# Mutating a minibinder against a DUF5082 protein

The target is a DUF5082 domain-containing protein from Eubacteriales.

Target sequence: MSNHDRMEYLRDKIDEYRGYISELEEVCAFVRDMQSEIRNDHEEPIRSFDITSAGSWEGNLEKEAEDYRNEILCGIAAGQSLASDFISDVRNIIETLHEKIEDYESELSSLEAAQDDSGY

Starting binder: RKKALFYVAFAVHVYFKLNSDGDIDEDEIVEEAVEKAKEFFGDDIDEEEVKEVARDLIKLIKDIIEDLKEP

Predicted complex (target, then binder):
Amino acid sequence: MSNHDRMEYLRDKIDEYRGYISELEEVCAFVRDMQSEIRNDHEEPIRSFDITSAGSWEGNLEKEAEDYRNEILCGIAAGQSLASDFISDVRNIIETLHEKIEDYESELSSLEAAQDDSGY
Amino acid sequence: RKKALFYVAFAVHVYFKLNSDGDIDEDEIVEEAVEKAKEFFGDDIDEEEVKEVARDLIKLIKDIIEDLKEP
């Protein structure tokens, strides 16, 4: 592969990886927005709901409602933890993409310097 | 569309954790994403949209990870 072909490949890869970073950051932003929506629209209302005002029966029904609420909240917490783990894994991929871009930019600079030495 | 992405993120995370050897059935993971989306957002979700988003995200991340393994 000629230096010109290698340099064009490196430029294309840098652009491609920058595009990947932009897409992955958008995905993380969507997931974080959804975590906030679930917390604000589902978890907090469920947690703060006064079961005694919703129920007309004594003890047993109130306890069954409390147990059901706790099961829902536990499921939400597990889902939120997995979403946070996904975001962490994607951020690690983004970091690796940045490192690759730095490596490609360094090689591109070296090839540009070698080309200048031979150009005259 | 954003609501579906929360459970697609879960399914994709499971896919990459379990598919380090390349043996995991993508369709099973996509169906799990649909089931979780229904659980949180109700049965009136567009199941085919969730599946399509899940497959697109899996392909994107898989392609990126494979590209990163190149020398």

All structures and binding changes described here were computed, not measured in a laboratory.

## 1. F6M/I61T

F6M/I61T scored far below the starting design, the first incumbent. Phe6, in binder helix 1, had nestled among target Met34, Gln35, Ile38, Gly79, Gln80 and Ala83, while Ile61 in helix 3 touched target Phe86. The mutant could not be placed reliably. Losing hydrophobic bulk may explain this, but neither mutation was tested alone.

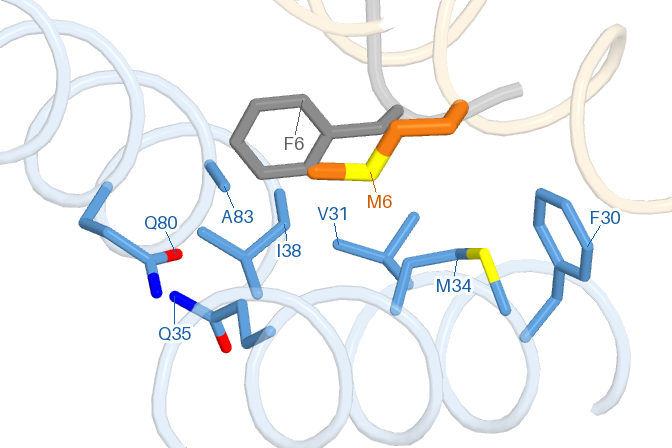
F6M near target Met34, Ile38 and Gln80, with the old side chain gray, the new one orange and target residues blue. These views use one predicted model apiece and draw its polar contacts as dashes; the text follows the consensus of the predictions, so the two can differ.

## 2. K2V

K2V left the modelled interface about as good as before. Near the start of helix 1, valine traded lysine's contact with target Phe30 for one with Met34, apparently an even exchange.

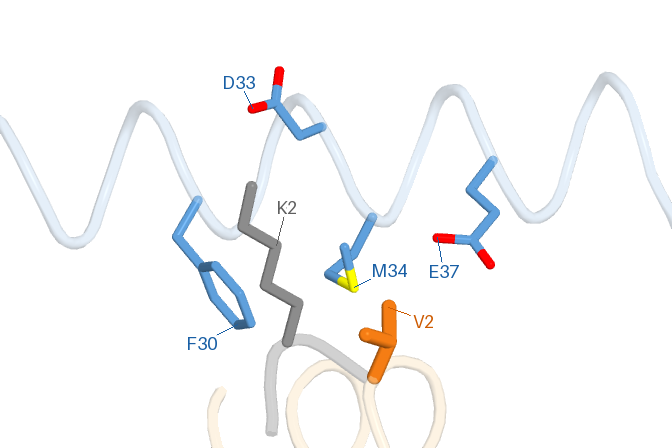
K2V beside target Phe30, Met34 and Glu37.

## 3. I64F

I64F brought a large predicted loss, with no dependable binding pose. Ile64 in helix 3 had fitted against target Tyr20, Leu24 and Leu97. Phenylalanine is also hydrophobic, but its rigid ring was probably too bulky for this space.

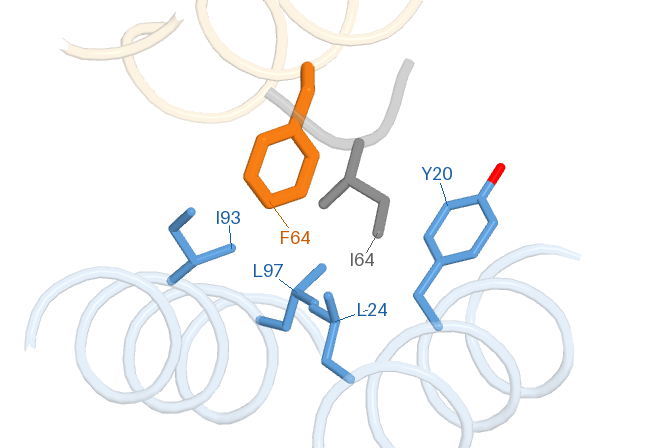
I64F among target Tyr20, Leu24, Ile93 and Leu97.

## 4. F6Y/P71N

F6Y/P71N scored above the incumbent and replaced it. Tyr6 kept much of phenylalanine's packing and added hydrogen bonds to the target's Gln80 side chain and the backbone of Gly79 and Gln80. At the binder's C-terminus, where proline had made no lasting contact, Asn71 hydrogen-bonded to target Tyr9 and, through a backbone bond, Lys100. Either set of polar contacts could have helped.

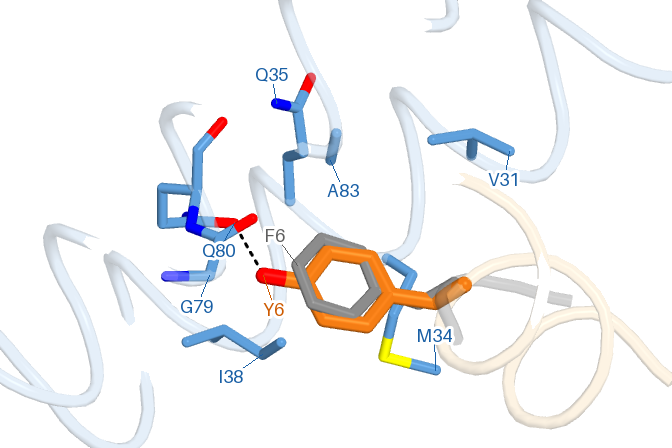
F6Y with target Met34, Ile38, Gly79 and Gln80.

## 5. K3E/H13K

K3E/H13K scored level with the incumbent and was not kept. In helix 1, binder Lys13 replaced histidine's hydrogen bond to target Asp89 with a salt bridge. Glu3 still touched target Met34 but brought negative charge near Glu37. Attraction and repulsion may have cancelled.

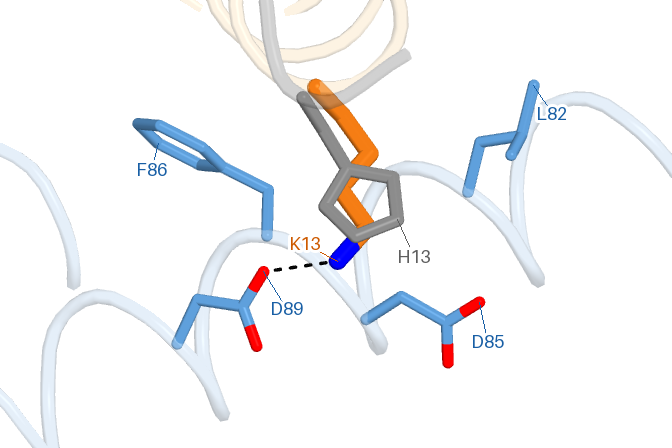
H13K beside target Asp85, Phe86 and Asp89.

## 6. L5M

L5M made no appreciable predicted difference. Methionine preserved this helix 1 position's contact with target Phe30 and also reached Val31, but the extra reach earned it no place in the incumbent.

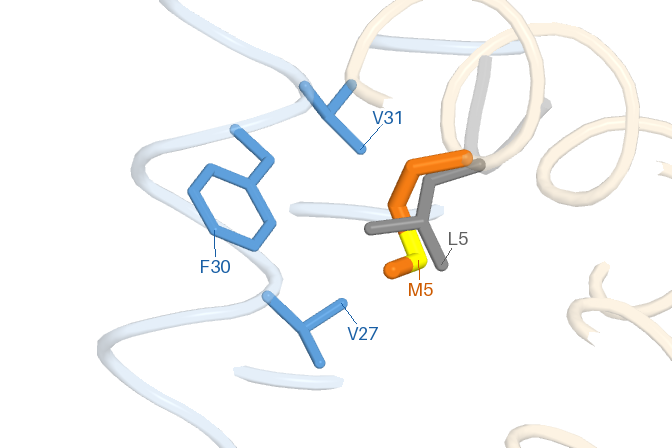
L5M near target Val27, Phe30 and Val31.

## 7. K3E/K36R

The modelled interface neither improved nor deteriorated with K3E/K36R. Glu3 again lay against target Met34 and near Glu37, a like charge tolerated in this combination. Position 36, in binder helix 2, had no persistent target contact as lysine or arginine.

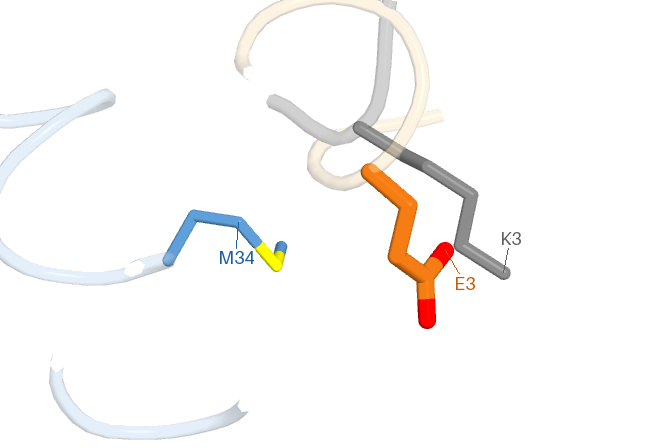
K3E next to target Met34.

## 8. I61L/D67E

I61L/D67E, both in helix 3, was predicted to be neutral. Leu61 only grazed target Phe86 and Ile93, as isoleucine had, and also brushed Leu24. Glu67 reproduced aspartate's salt bridge to target Lys13 and hydrogen bond to Tyr17. Both mutations conserved the existing chemistry.

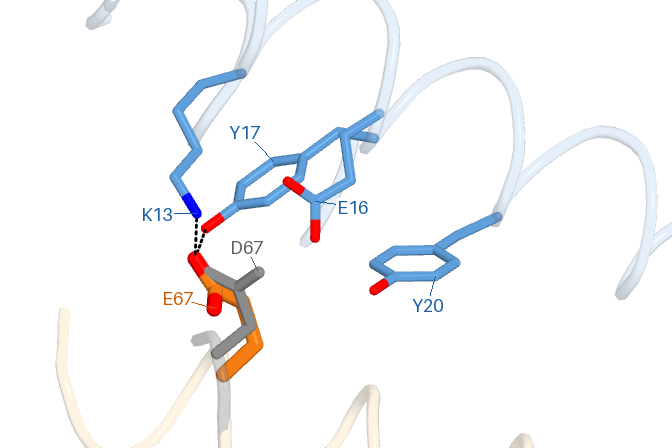
D67E with target Lys13, Glu16 and Tyr17.

## 9. F16L

F16L scored about the same as the incumbent. Neither side chain at this helix 1 position engaged the target consistently, so the interface had little to gain or lose.

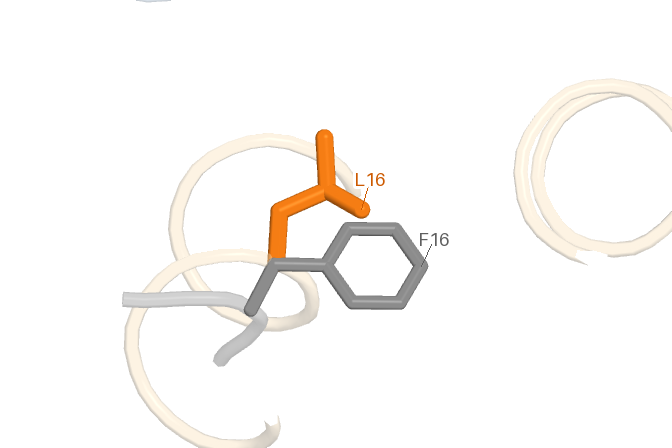
F16L, with no target residue close enough to be drawn.

## 10. F10R/I64L

F10R/I64L was a far poorer predicted binder. In helix 1, Arg10 kept phenylalanine's contact with target Leu82 and added Gly79 and Ala83. Leu64 retained isoleucine's partners and added target Ile93, while binder Leu68 lost target Leu97. The contacts alone did not explain so large a drop. A charge against nonpolar surface or altered branching at position 64 might have been responsible.

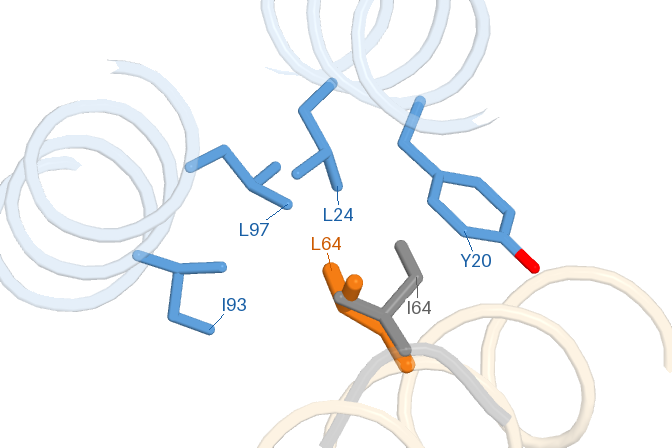
I64L among target Tyr20, Leu24, Ile93 and Leu97.

## 11. L5T/Y6F

L5T/Y6F produced no clear predicted gain or loss. Yet Thr5 lost leucine's hold on target Phe30, and Phe6 kept none of tyrosine's contacts steadily, while binder Phe41 picked up target His42. These changes did not account for the tie, which cautioned against crediting Tyr6 alone for mutant 4.

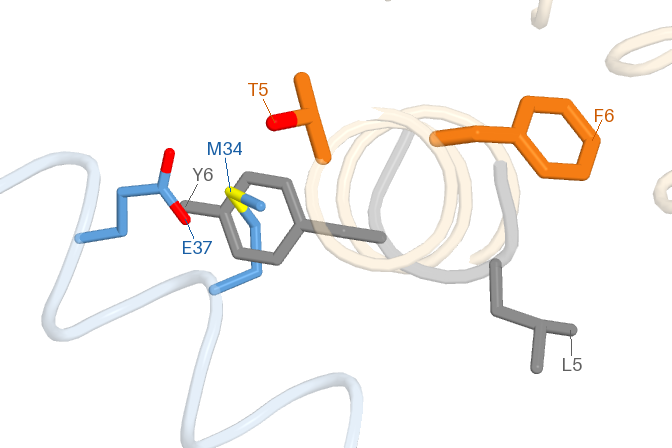
Y6F and L5T near target Met34 and Glu37, with the old binder laid onto the new pose.

## 12. I64R

I64R was predicted to destabilize the complex severely, and no trustworthy pose emerged. Arginine would put a long, charged side chain where isoleucine had met target Tyr20, Leu24 and Leu97. As with phenylalanine, a poor fit was plausible, here compounded by the cost of burying charge.

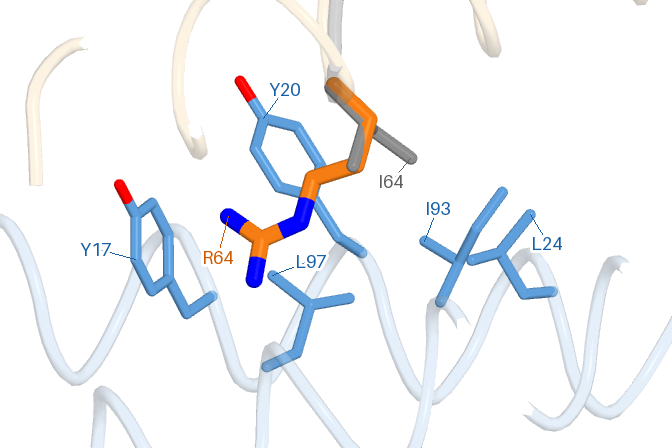
I64R laid onto the earlier design's pose, near target Tyr20, Leu24 and Leu97.

## 13. D67Q/L68I

With D67Q/L68I, the modelled interface deteriorated. Near the end of helix 3, neutral Gln67 escaped the like charge of target Glu16 but reduced the salt bridge with target Lys13 to a hydrogen bond. Ile68 kept target Thr96 and Leu97 but lost leucine's contacts with Tyr17 and Lys100. Weaker attraction, poorer packing or both could have contributed.

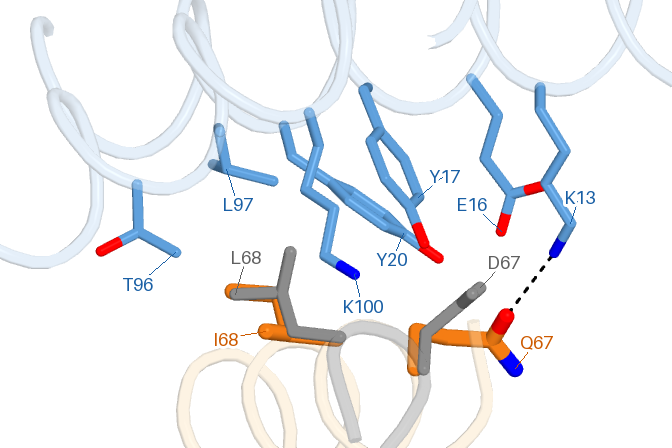
D67Q and L68I with target Lys13, Tyr17, Leu97 and Lys100.

## 14. K17E/L60Y

K17E/L60Y tied with the incumbent. Glu17 in helix 1 turned a salt bridge with target Asp89 into a like-charge pairing. Tyr60 in helix 3 kept leucine's packing, added target Tyr20 and hydrogen-bonded to Glu23. These effects may have offset each other, or both may have been small.

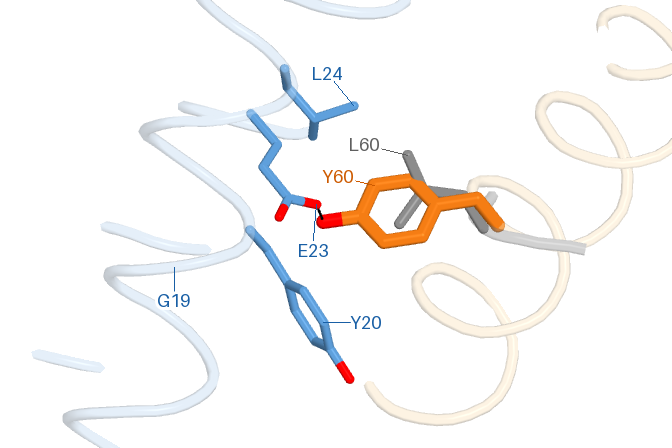
L60Y beside target Tyr20, Glu23 and Leu24.

## 15. K2R/I65Q

Predicted binding was essentially unchanged by K2R/I65Q. Arg2 rested on target Phe30 as lysine had. In helix 3, Gln65 packed against target Ile93, which isoleucine had only skimmed, suggesting that this position could accept a polar side chain.

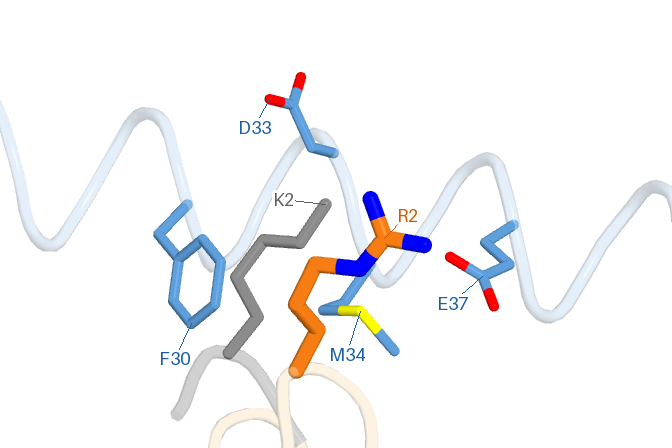
K2R near target Phe30, Asp33 and Glu37.

## 16. F10Q/K36R

F10Q/K36R gave a predicted gain and became the incumbent. Gln10 preserved contact with target Leu82 and hydrogen-bonded to the Gly79 backbone, which binder Tyr6 released. Arg36 just reached Leu82. Elsewhere, binder Lys2 formed a salt bridge with target Glu37, binder Val14 met Leu82, and binder Phe40 met His42. Glutamine can both pack and hydrogen-bond without adding charge, which may have suited this spot, but its contribution was not isolated.

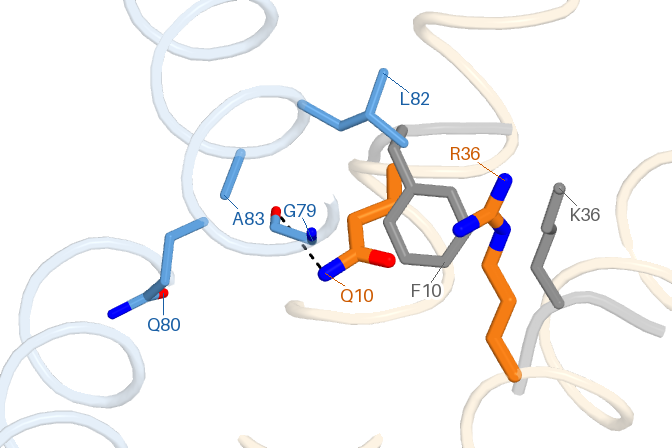
F10Q and K36R with target Gly79, Gln80, Leu82 and Ala83.

## 17. D67E

D67E alone scored on a par with the new incumbent. Glutamate again kept the interactions with target Lys13 and Tyr17 and stayed near Glu16. Either acidic side chain appeared to serve.

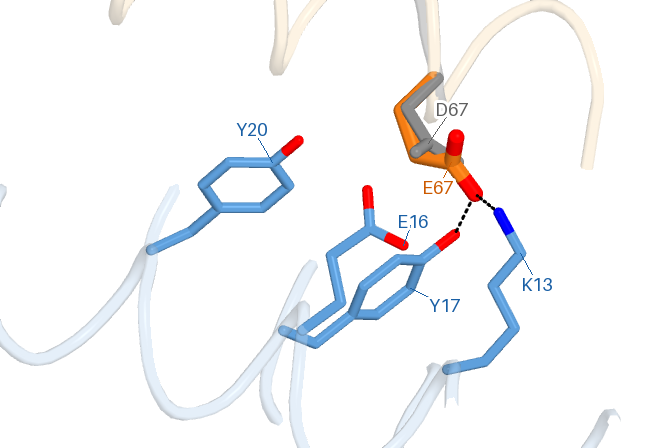
D67E beside target Lys13, Glu16 and Tyr17.

## 18. H13K

H13K improved the modelled interface and was carried forward. Lysine kept histidine's packing on target Asp85 and Phe86, extended it to Leu82 and Asp89, and formed a salt bridge with Asp89. Its long hydrocarbon stem and charged tip seemed well matched to this mixed surface. Binder Phe40 and Phe41 also gained target Ile38, although Tyr6 lost its bond to the Gln80 backbone. In mutant 5, K3E or the different background may have masked the benefit.

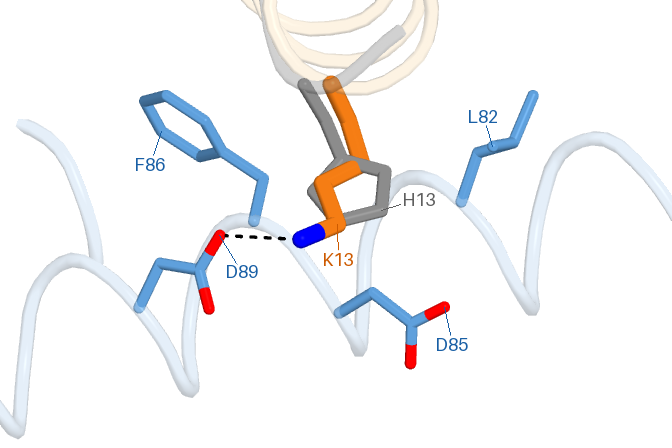
H13K with target Leu82, Asp85, Phe86 and Asp89.

## 19. K3E

K3E alone scored below the incumbent and was discarded. Glu3 retained target Met34 but sat near Glu37, and binder Phe40 and Phe41 lost target Ile38. Repulsion may have disturbed this region. Because both earlier mutants containing K3E had been neutral, its cost probably depended on the accompanying residues.

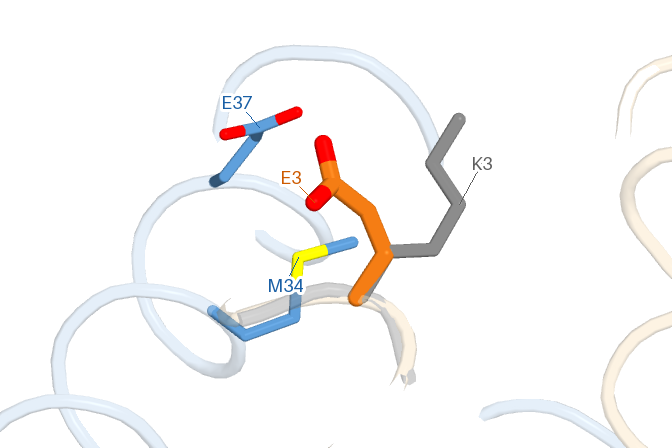
K3E near target Met34 and Glu37.

## The final design and what the target favors

The best design was mutant 18, carrying F6Y/F10Q/H13K/K36R/P71N. It was a far better predicted binder than the starting design and had a confidently modelled interface.

Final binder: RKKALYYVAQAVKVYFKLNSDGDIDEDEIVEEAVERAKEFFGDDIDEEEVKEVARDLIKLIKDIIEDLKEN

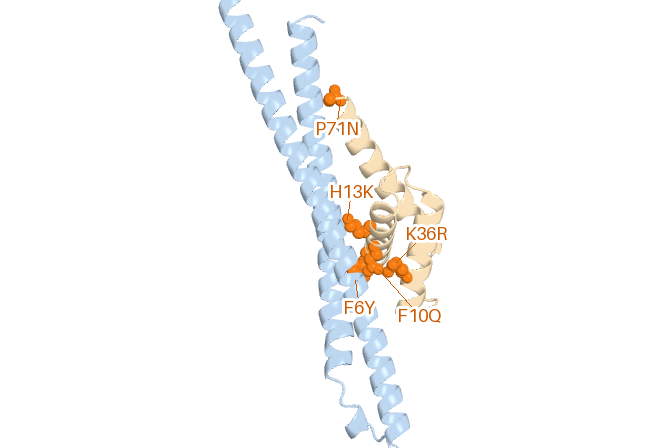
The final complex, with the target pale blue, the binder pale orange and side chains that differ from the start as orange spheres.

The predictions favored a hydrophobic contact surface bordered by complementary polar groups. In helix 3, they favored isoleucine at binder position 64, against target Tyr20, Leu24 and Leu97. Phenylalanine and arginine there brought large predicted losses, as did leucine alongside F10R. Binder Leu68 and an acidic residue at 67, facing target Lys13, were best retained, since replacing them together was predicted to weaken binding.

In helix 1, the favored pattern was an aromatic residue at 6, near target Met34 and Ile38, glutamine at 10 for the Gly79 backbone, and lysine at 13 for Asp89. Only Lys13 showed a predicted gain on its own. Gln10 arrived with Arg36, and Tyr6 with Asn71, which bonded to target Tyr9 and Lys100. Binder Phe40 and Phe41, never mutated, covered target Ile38 and His42.

Binder positions 2, 5, 16 and 65 tolerated the substitutions tried. The predictions argued against a bulky or charged residue at 64, the F6M/I61T combination and, in the final design, negative charge at position 3 beside target Glu37.